Q: A strand runs beside a helix, and greasy side chains lie among charged ones that are costly to strip of water. How can a small protein hold on to such a surface? The target is a PH domain-containing protein from Chlorophyta, and the design is a 63-residue minibinder.

Target sequence: MLNSIFGTVRQAAGDTAYWEKPERCGWLMKQGEYIKTWRRRWFVLKDGKIFWFKFDRVTRDSEPRGVIDVGKCLSVKGAEETINKPHSFEIAMPGGSQFFIADEEKDKEDWINAVGRAIVRHSRSLLDHDVQDYQS

Starting binder: MTRVIVYSKKTGFIIFPNKREALKFFKKYGLNLKDFRKALREGFADFYSKRLGYVEARAVLLN

Folding the sequences together gives this model.
Amino acid sequence: MLNSIFGTVRQAAGDTAYWEKPERCGWLMKQGEYIKTWRRRWFVLKDGKIFWFKFDRVTRDSEPRGVIDVGKCLSVKGAEETINKPHSFEIAMPGGSQFFIADEEKDKEDWINAVGRAIVRHSRSLLDHDVQDYQS
Amino acid sequence: MTRVIVYSKKTGFIIFPNKREALKFFKKYGLNLKDFRKALREGFADFYSKRLGYVEARAVLLN
């Protein structure tokens, strides 16, 4: 079976309308997966997923260059001591960590919080069917 | 299986695979076990810690 990179990203994107009403969006530097260089990408957090693009003009016709399912994240935290870059943070995944650099410290903190709270929401949404909605 | 998620500004969000690993974290940082038990019982506890400042602890259930 042939796996294409377009098919993998499209499958992970699912039905998410990343072009409208994102939880958070903005520019971040991201370290590449194969060539470990820093590239400026436009990031969109929506519906438990993080998408990134070459440009900030994101429409329904835009194709994300990648996607992270925050429901599979192991941690999100500051990374300044890990990679020696100011305003940096790390999203740890089962397959390895991904590193990001924000423009300012507040922007880094806001991204960490947004991603972390999305992890919480999507962790609970994956709980079993018999929760019985203890809505006390 | 219960998974615990801890947040502080100093540590960020850390997702522990089970409550035993989360308990080790609470003991390492001297966090009050009353808050650990509250998070497990009620799903959420927030508190102040000398070493970590404001802390949020959440318990989520896994299938």

A: We can compare each mutant with the baseline, meaning the best design up to that point. All structures and outcomes here are computed, not measured.

Q: What happens with isoleucine in place of Val60, on the binder's fourth strand?

A: It underperforms in silico, so valine stays. Isoleucine adds a little apolar bulk, but neither design can be placed reliably on the target, so contacts cannot explain the loss.

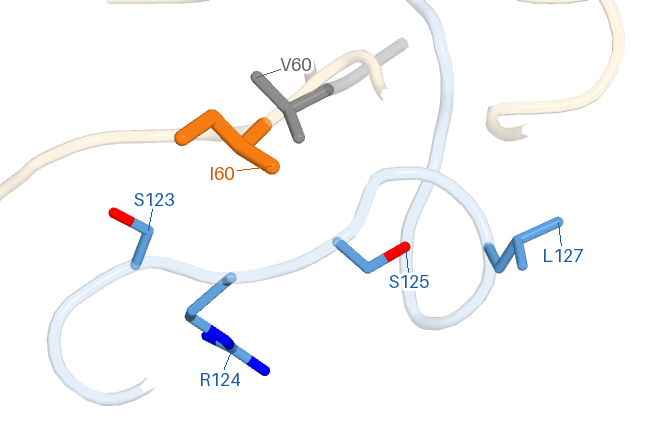
Isoleucine (new, orange) in place of Val60 (old, gray), with target Ser123, Arg124 and Leu127 in blue. Each close-up shows one of several predicted models, with close polar atoms joined by dashes; the description keeps to bonds found in a majority of the models.

Q: And tryptophan in place of Phe13, on the binder's second strand?

A: That brings a large predicted gain and becomes the baseline. A definite binding arrangement now emerges. Trp13 makes a backbone-to-backbone hydrogen bond with target Val76, while its side chain rests against Ile112 and Gly116 of the target helix and hydrogen-bonds to target Asn113. Tryptophan probably suits this spot because it combines a broad ring with an NH donor, which phenylalanine lacks.

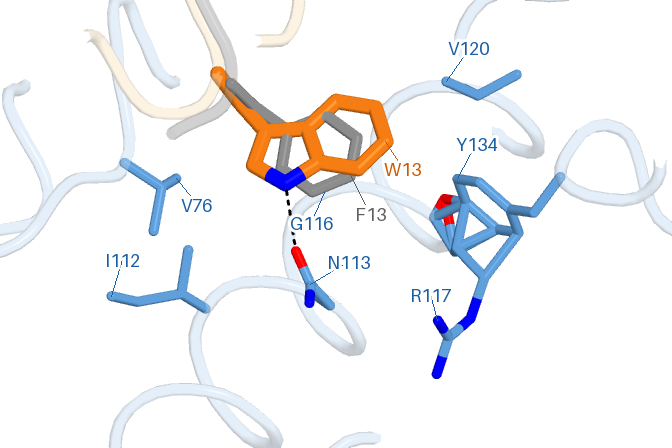
Tryptophan in place of Phe13, with target Val76, Ile112, Asn113 and Gly116.

Q: What about lysine in place of Arg58 together with isoleucine in place of Leu62, both on the fourth strand?

A: The pair underperforms by a wide margin in silico and is dropped. Either residue at binder position 58 lies against target Val120, and either at 62 only grazes target Ser123. The contacts do not account for the loss, and neither mutation can be singled out.

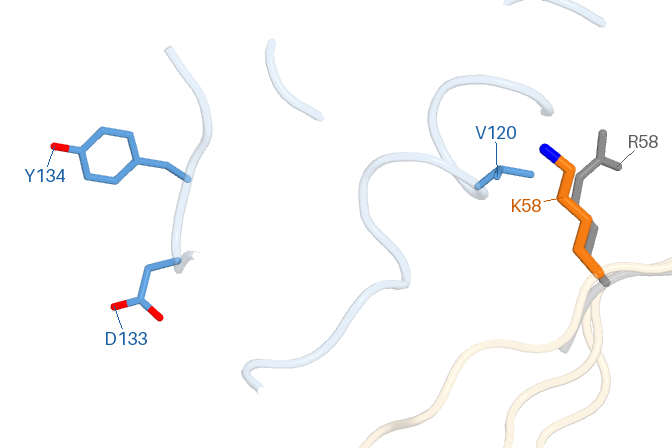
Lysine in place of Arg58, with target Val120, Asp133 and Tyr134.

Q: Suppose the binder has glutamine in place of Ile14 and proline in place of Leu61?

A: This mutant outperforms the baseline in silico, and both mutations carry forward. On the second strand, Gln14 brushes target Leu74 and Ser75 as isoleucine does, and also reaches target Lys77. On the fourth, Pro61 gives up leucine's faint contact with target Arg124 and Ser125. Such small differences leave the cause, and each mutation's share, unclear.

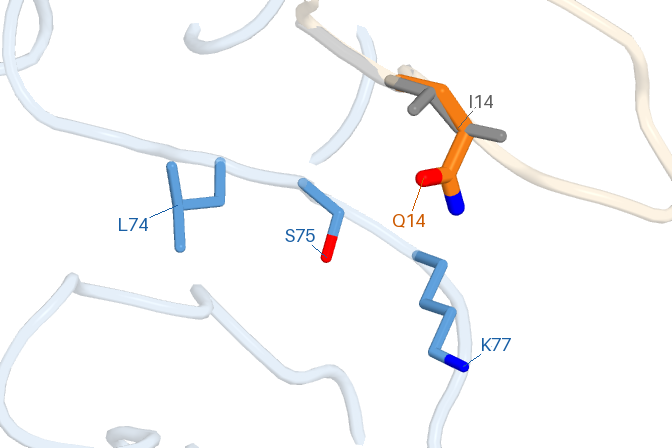
Glutamine in place of Ile14, with target Leu74, Ser75 and Lys77.

Q: How does valine in place of Ile15 fare, further along the second strand?

A: The prediction is essentially unchanged, and the baseline keeps isoleucine. Both residues hydrogen-bond backbone to backbone with target Leu74 and nestle against target Leu74 and Ile119. Isoleucine's extra carbon appears dispensable.

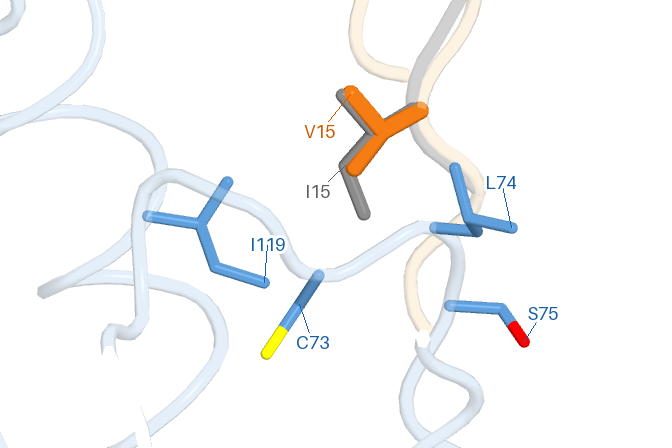
Valine in place of Ile15, with target Leu74 and Ile119.

Q: What does asparagine in place of Gly12 do, on the same strand?

A: It causes a large predicted loss, so glycine stays. Gly12 only skims target Val76 and Lys77, whereas asparagine presses against target Lys77 and Ile112 and hydrogen-bonds to the backbone of target Gly78. Meanwhile, binder Lys9 loses its salt bridge to target Glu109. Making room for a side chain may shift the strand at a cost the new contacts cannot repay.

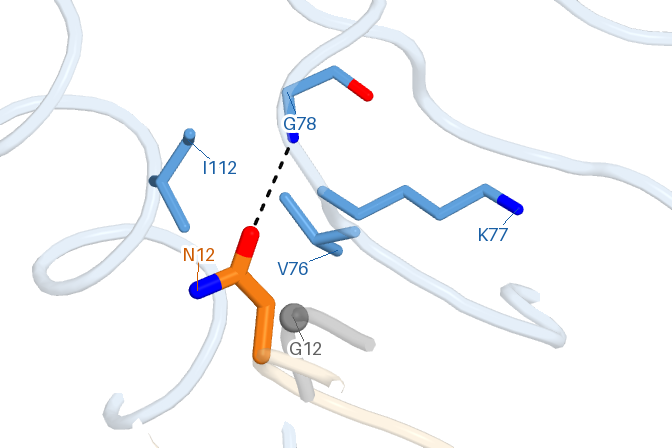
Asparagine in place of Gly12, with target Val76, Lys77, Gly78 and Ile112.

Q: Then what about histidine in place of Lys9, in the adjoining binder loop?

A: It comes out about level in silico and is not adopted. The salt bridge to target Glu109 dwindles to a glancing contact, as fits a shorter, mostly uncharged side chain. That bridge therefore seems to contribute little, and its absence alone is unlikely to explain the asparagine result.

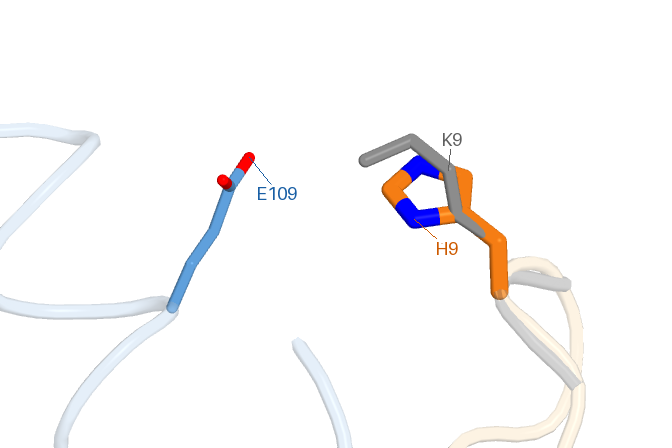
Histidine in place of Lys9, with target Glu109.

Q: On the current baseline, what comes of phenylalanine in place of Trp13?

A: A predicted loss follows, and tryptophan remains. In this baseline, Trp13 lies against target Ile112, Asn113, Gly116 and Arg117. Phenylalanine keeps the backbone bond to target Val76 and most of that packing, but loses the Arg117 contact and the hydrogen bond to Asn113. Binder Leu62 settles against target Ser123, evidently without compensating. Both ring size and the NH may matter.

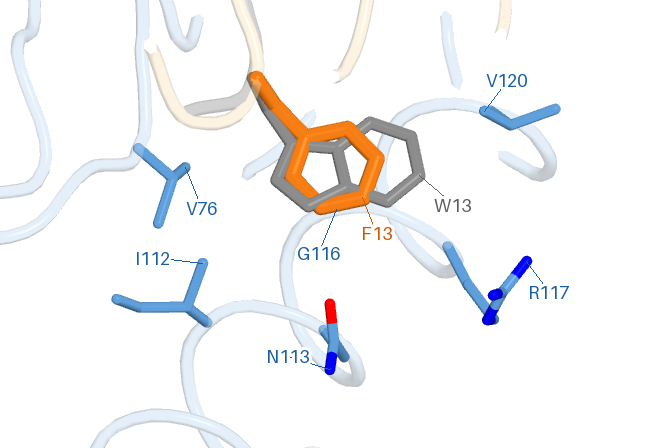
Phenylalanine in place of Trp13, with target Ile112, Asn113, Gly116 and Arg117.

Q: And alanine in place of Gly12?

A: The mutant underperforms heavily in silico and is set aside. Alanine turns glycine's light touch on target Lys77 into packing, and binder Ile15 gains contact with target Cys73, but the bridge from binder Lys9 to target Glu109 disappears again. Since even a methyl group is costly, position 12 probably needs glycine's small size or its backbone freedom.

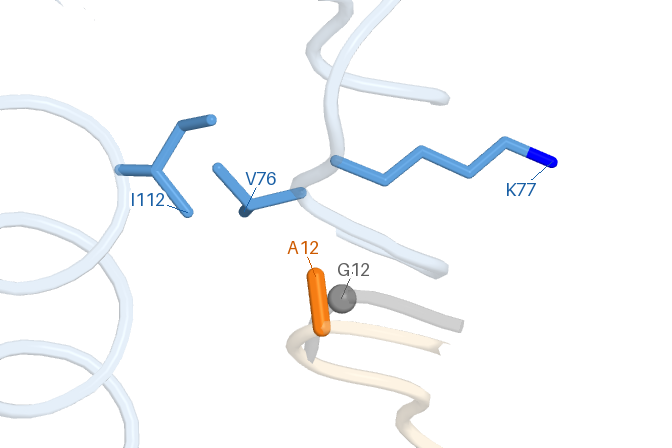
Alanine in place of Gly12, with target Val76, Lys77 and Ile112.

Q: What happens with phenylalanine in place of Ile5, on the binder's first strand, plus leucine in place of Gln14?

A: The predicted loss is large, and neither is kept. Phe5 retains isoleucine's contacts with target Ile119 and Val120 and extends to Ser123, while Leu14 no longer reaches target Lys77. Binder Trp13 also trades target Arg117 for Val120. The bulkier ring might disturb the fit against the helix, although the leucine could equally be responsible.

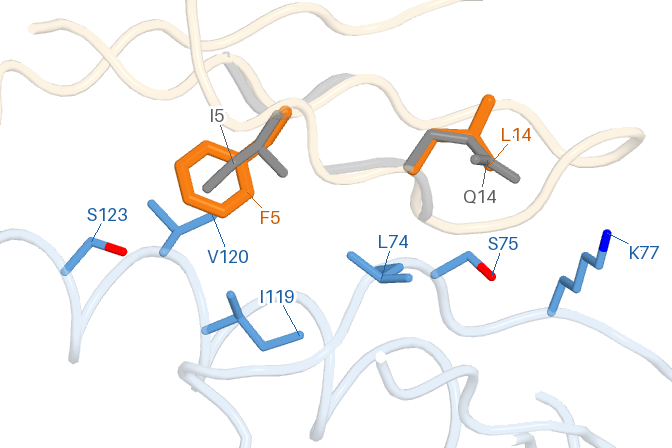
Phenylalanine in place of Ile5 and leucine in place of Gln14, with target Leu74, Lys77, Ile119 and Val120.

Q: How about tyrosine in place of Ile15?

A: It underperforms severely in silico, leaving isoleucine in place. Ile15 supplies a backbone bond to target Leu74 and packing against target Leu74 and Ile119, whereas the mutant has no dependable modelled position. Given that valine is tolerated, tyrosine is probably too large or too polar for this apolar spot.

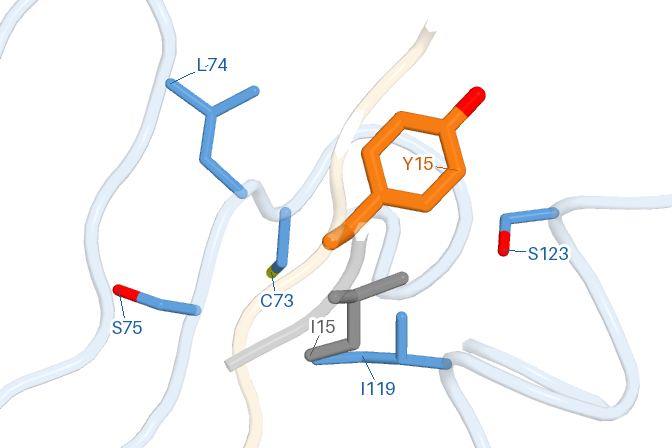
Tyrosine in place of Ile15, with target Cys73, Leu74 and Ile119.

Q: What follows from glutamine in place of Arg3, on the first strand, combined with glutamate in place of Val60?

A: Together they give a large predicted loss and are discarded. Gln3 keeps arginine's hydrogen bond to target Ser123 but not the one to the backbone of target Gly71. Glu60 exchanges valine's packing against target Ser123 and Arg124 for a salt bridge with that arginine. A new charge pair may not repay lost packing and displaced water, but the two mutations' effects cannot be separated.

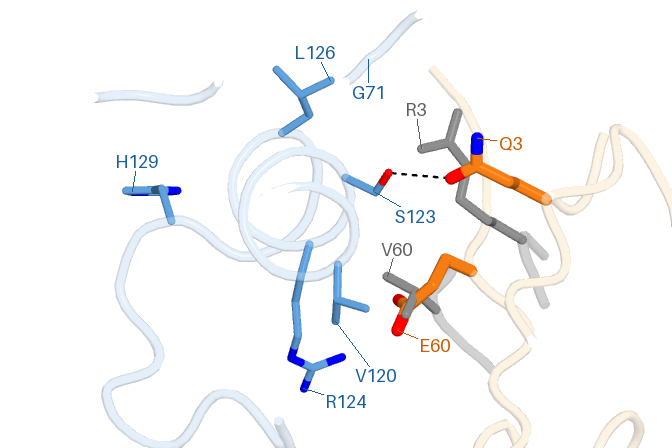
Glutamate in place of Val60 and glutamine in place of Arg3, with target Gly71, Ser123 and Arg124.

Q: Where does tyrosine in place of Trp13 land?

A: It underperforms the baseline in silico and is not retained. The backbone bond to target Val76 and packing against target Ile112 and Gly116 survive, but the contacts with target Asn113 and Arg117 go. Tyrosine's hydroxyl can donate a hydrogen bond, yet apparently not from where tryptophan's NH does.

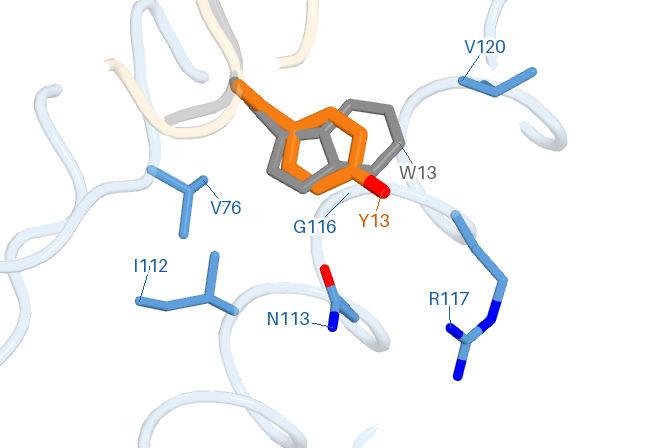
Tyrosine in place of Trp13, with target Ile112, Asn113, Gly116 and Arg117.

Q: And glutamine in place of Trp13?

A: Here the predicted loss is large, and tryptophan stays. Trp13 links the target's strand and helix, whereas the glutamine mutant finds no trustworthy placement. Glutamine offers a donor but no ring, and the aromatic substitutes lose less, which suggests that a broad apolar face is the main requirement.

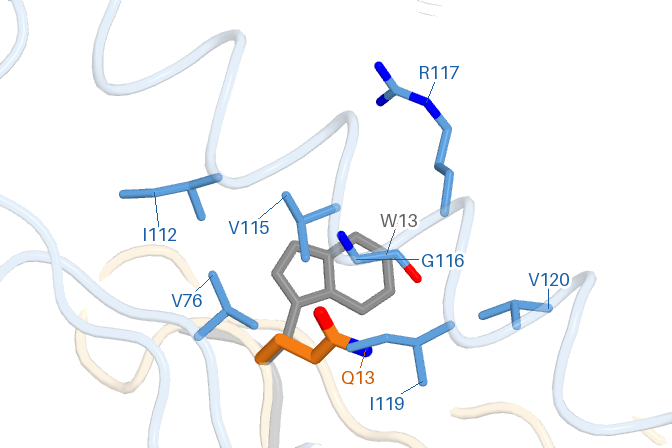
Glutamine in place of Trp13, laid onto the baseline's pose, with target Val76, Ile112 and Gly116.

Q: What about glutamate in place of Tyr7, on the first strand, with aspartate in place of Asn63, at the binder's tail?

A: This mutant underperforms sharply in silico, so the baseline stands. Binder position 7 only grazes target Asn113 in either form, and position 63 makes no lasting contact, so the contacts offer no explanation. Added negative charge or poorer packing within the binder is possible, but unproven.

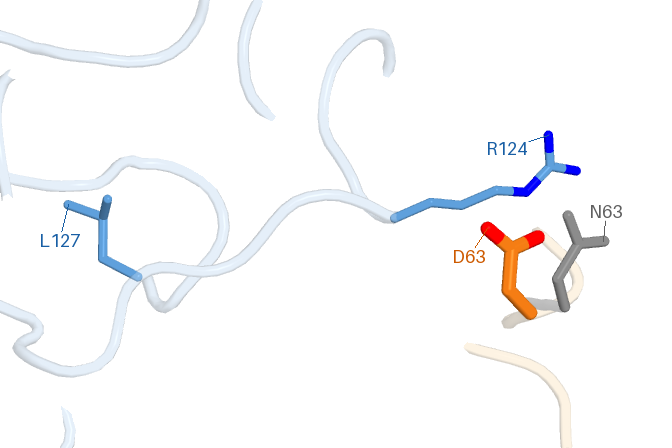
Aspartate in place of Asn63, with target Arg124 and Leu127.

Q: How does tyrosine in place of Arg58 fare?

A: It outperforms the baseline in silico and replaces it. Tyr58 keeps arginine's packing against target Val120 and adds a hydrogen bond to target Arg117, while the backbone of binder Gly43 gains one to target Arg124. A neutral ring with a hydroxyl plausibly suits an apolar patch flanked by arginines better than another positive charge does.

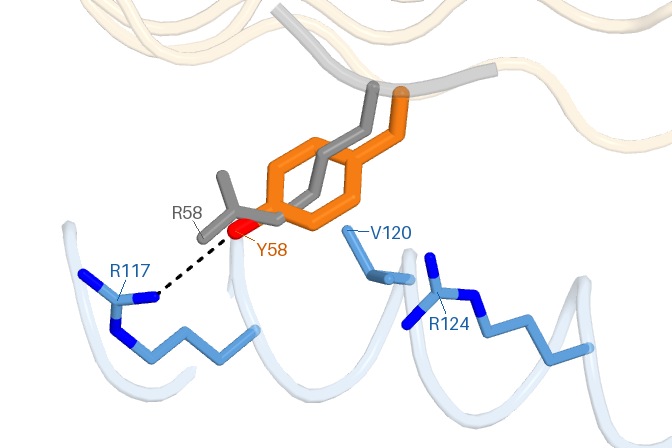
Tyrosine in place of Arg58, with target Arg117, Val120 and Arg124.

Q: Which design is best overall?

A: It is the one with tryptophan in place of Phe13, glutamine in place of Ile14, tyrosine in place of Arg58 and proline in place of Leu61. It far outperforms the start in silico, and its interface is predicted with confidence.

Final binder: MTRVIVYSKKTGWQIFPNKREALKFFKKYGLNLKDFRKALREGFADFYSKRLGYVEAYAVPLN

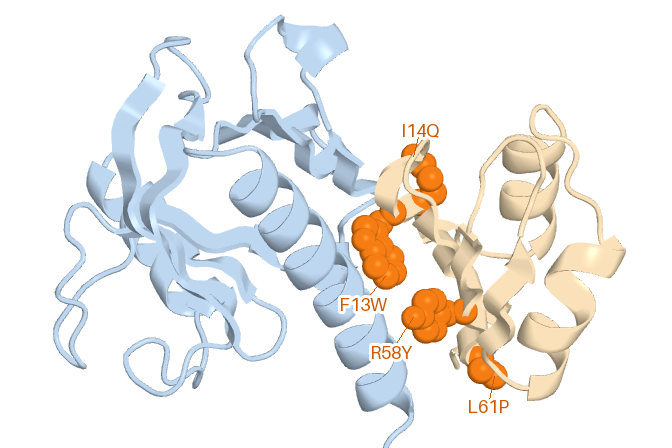
The final complex, with the target pale blue, the binder pale orange and side chains that differ from the start as orange spheres.

Q: So what does this target want from a binder?

A: The predictions favor a strand that pairs with the target's backbone at Val76 and Leu74 while laying side chains against the neighboring helix. On that binder strand, they prefer glycine at 12, tryptophan at 13, and a compact branched residue, isoleucine or valine, at 15. Gln14 and Pro61 are supported only as a pair.

Along the helix, they favor binder Tyr58, which serves both target Val120 and Arg117. In the final model, binder Ile5 covers target Ile119 and Val120, and binder Val60 meets target Ser123, Arg124 and Leu127. Around this packing, binder Arg3 hydrogen-bonds to target Gly71 and Ser123, and binder Glu56 forms a salt bridge with target Arg117, though no mutant isolates either. The bridge from binder Lys9 seems optional.

The predictions argue against a side chain at binder position 12, a smaller ring or none at 13, and tyrosine at 15. Paired mutations also suggest caution with bulk at 5 and negative charge at 7, 60 or 63. Overall, they favor preserving the close fit of strand against strand and helix over simply adding contacts.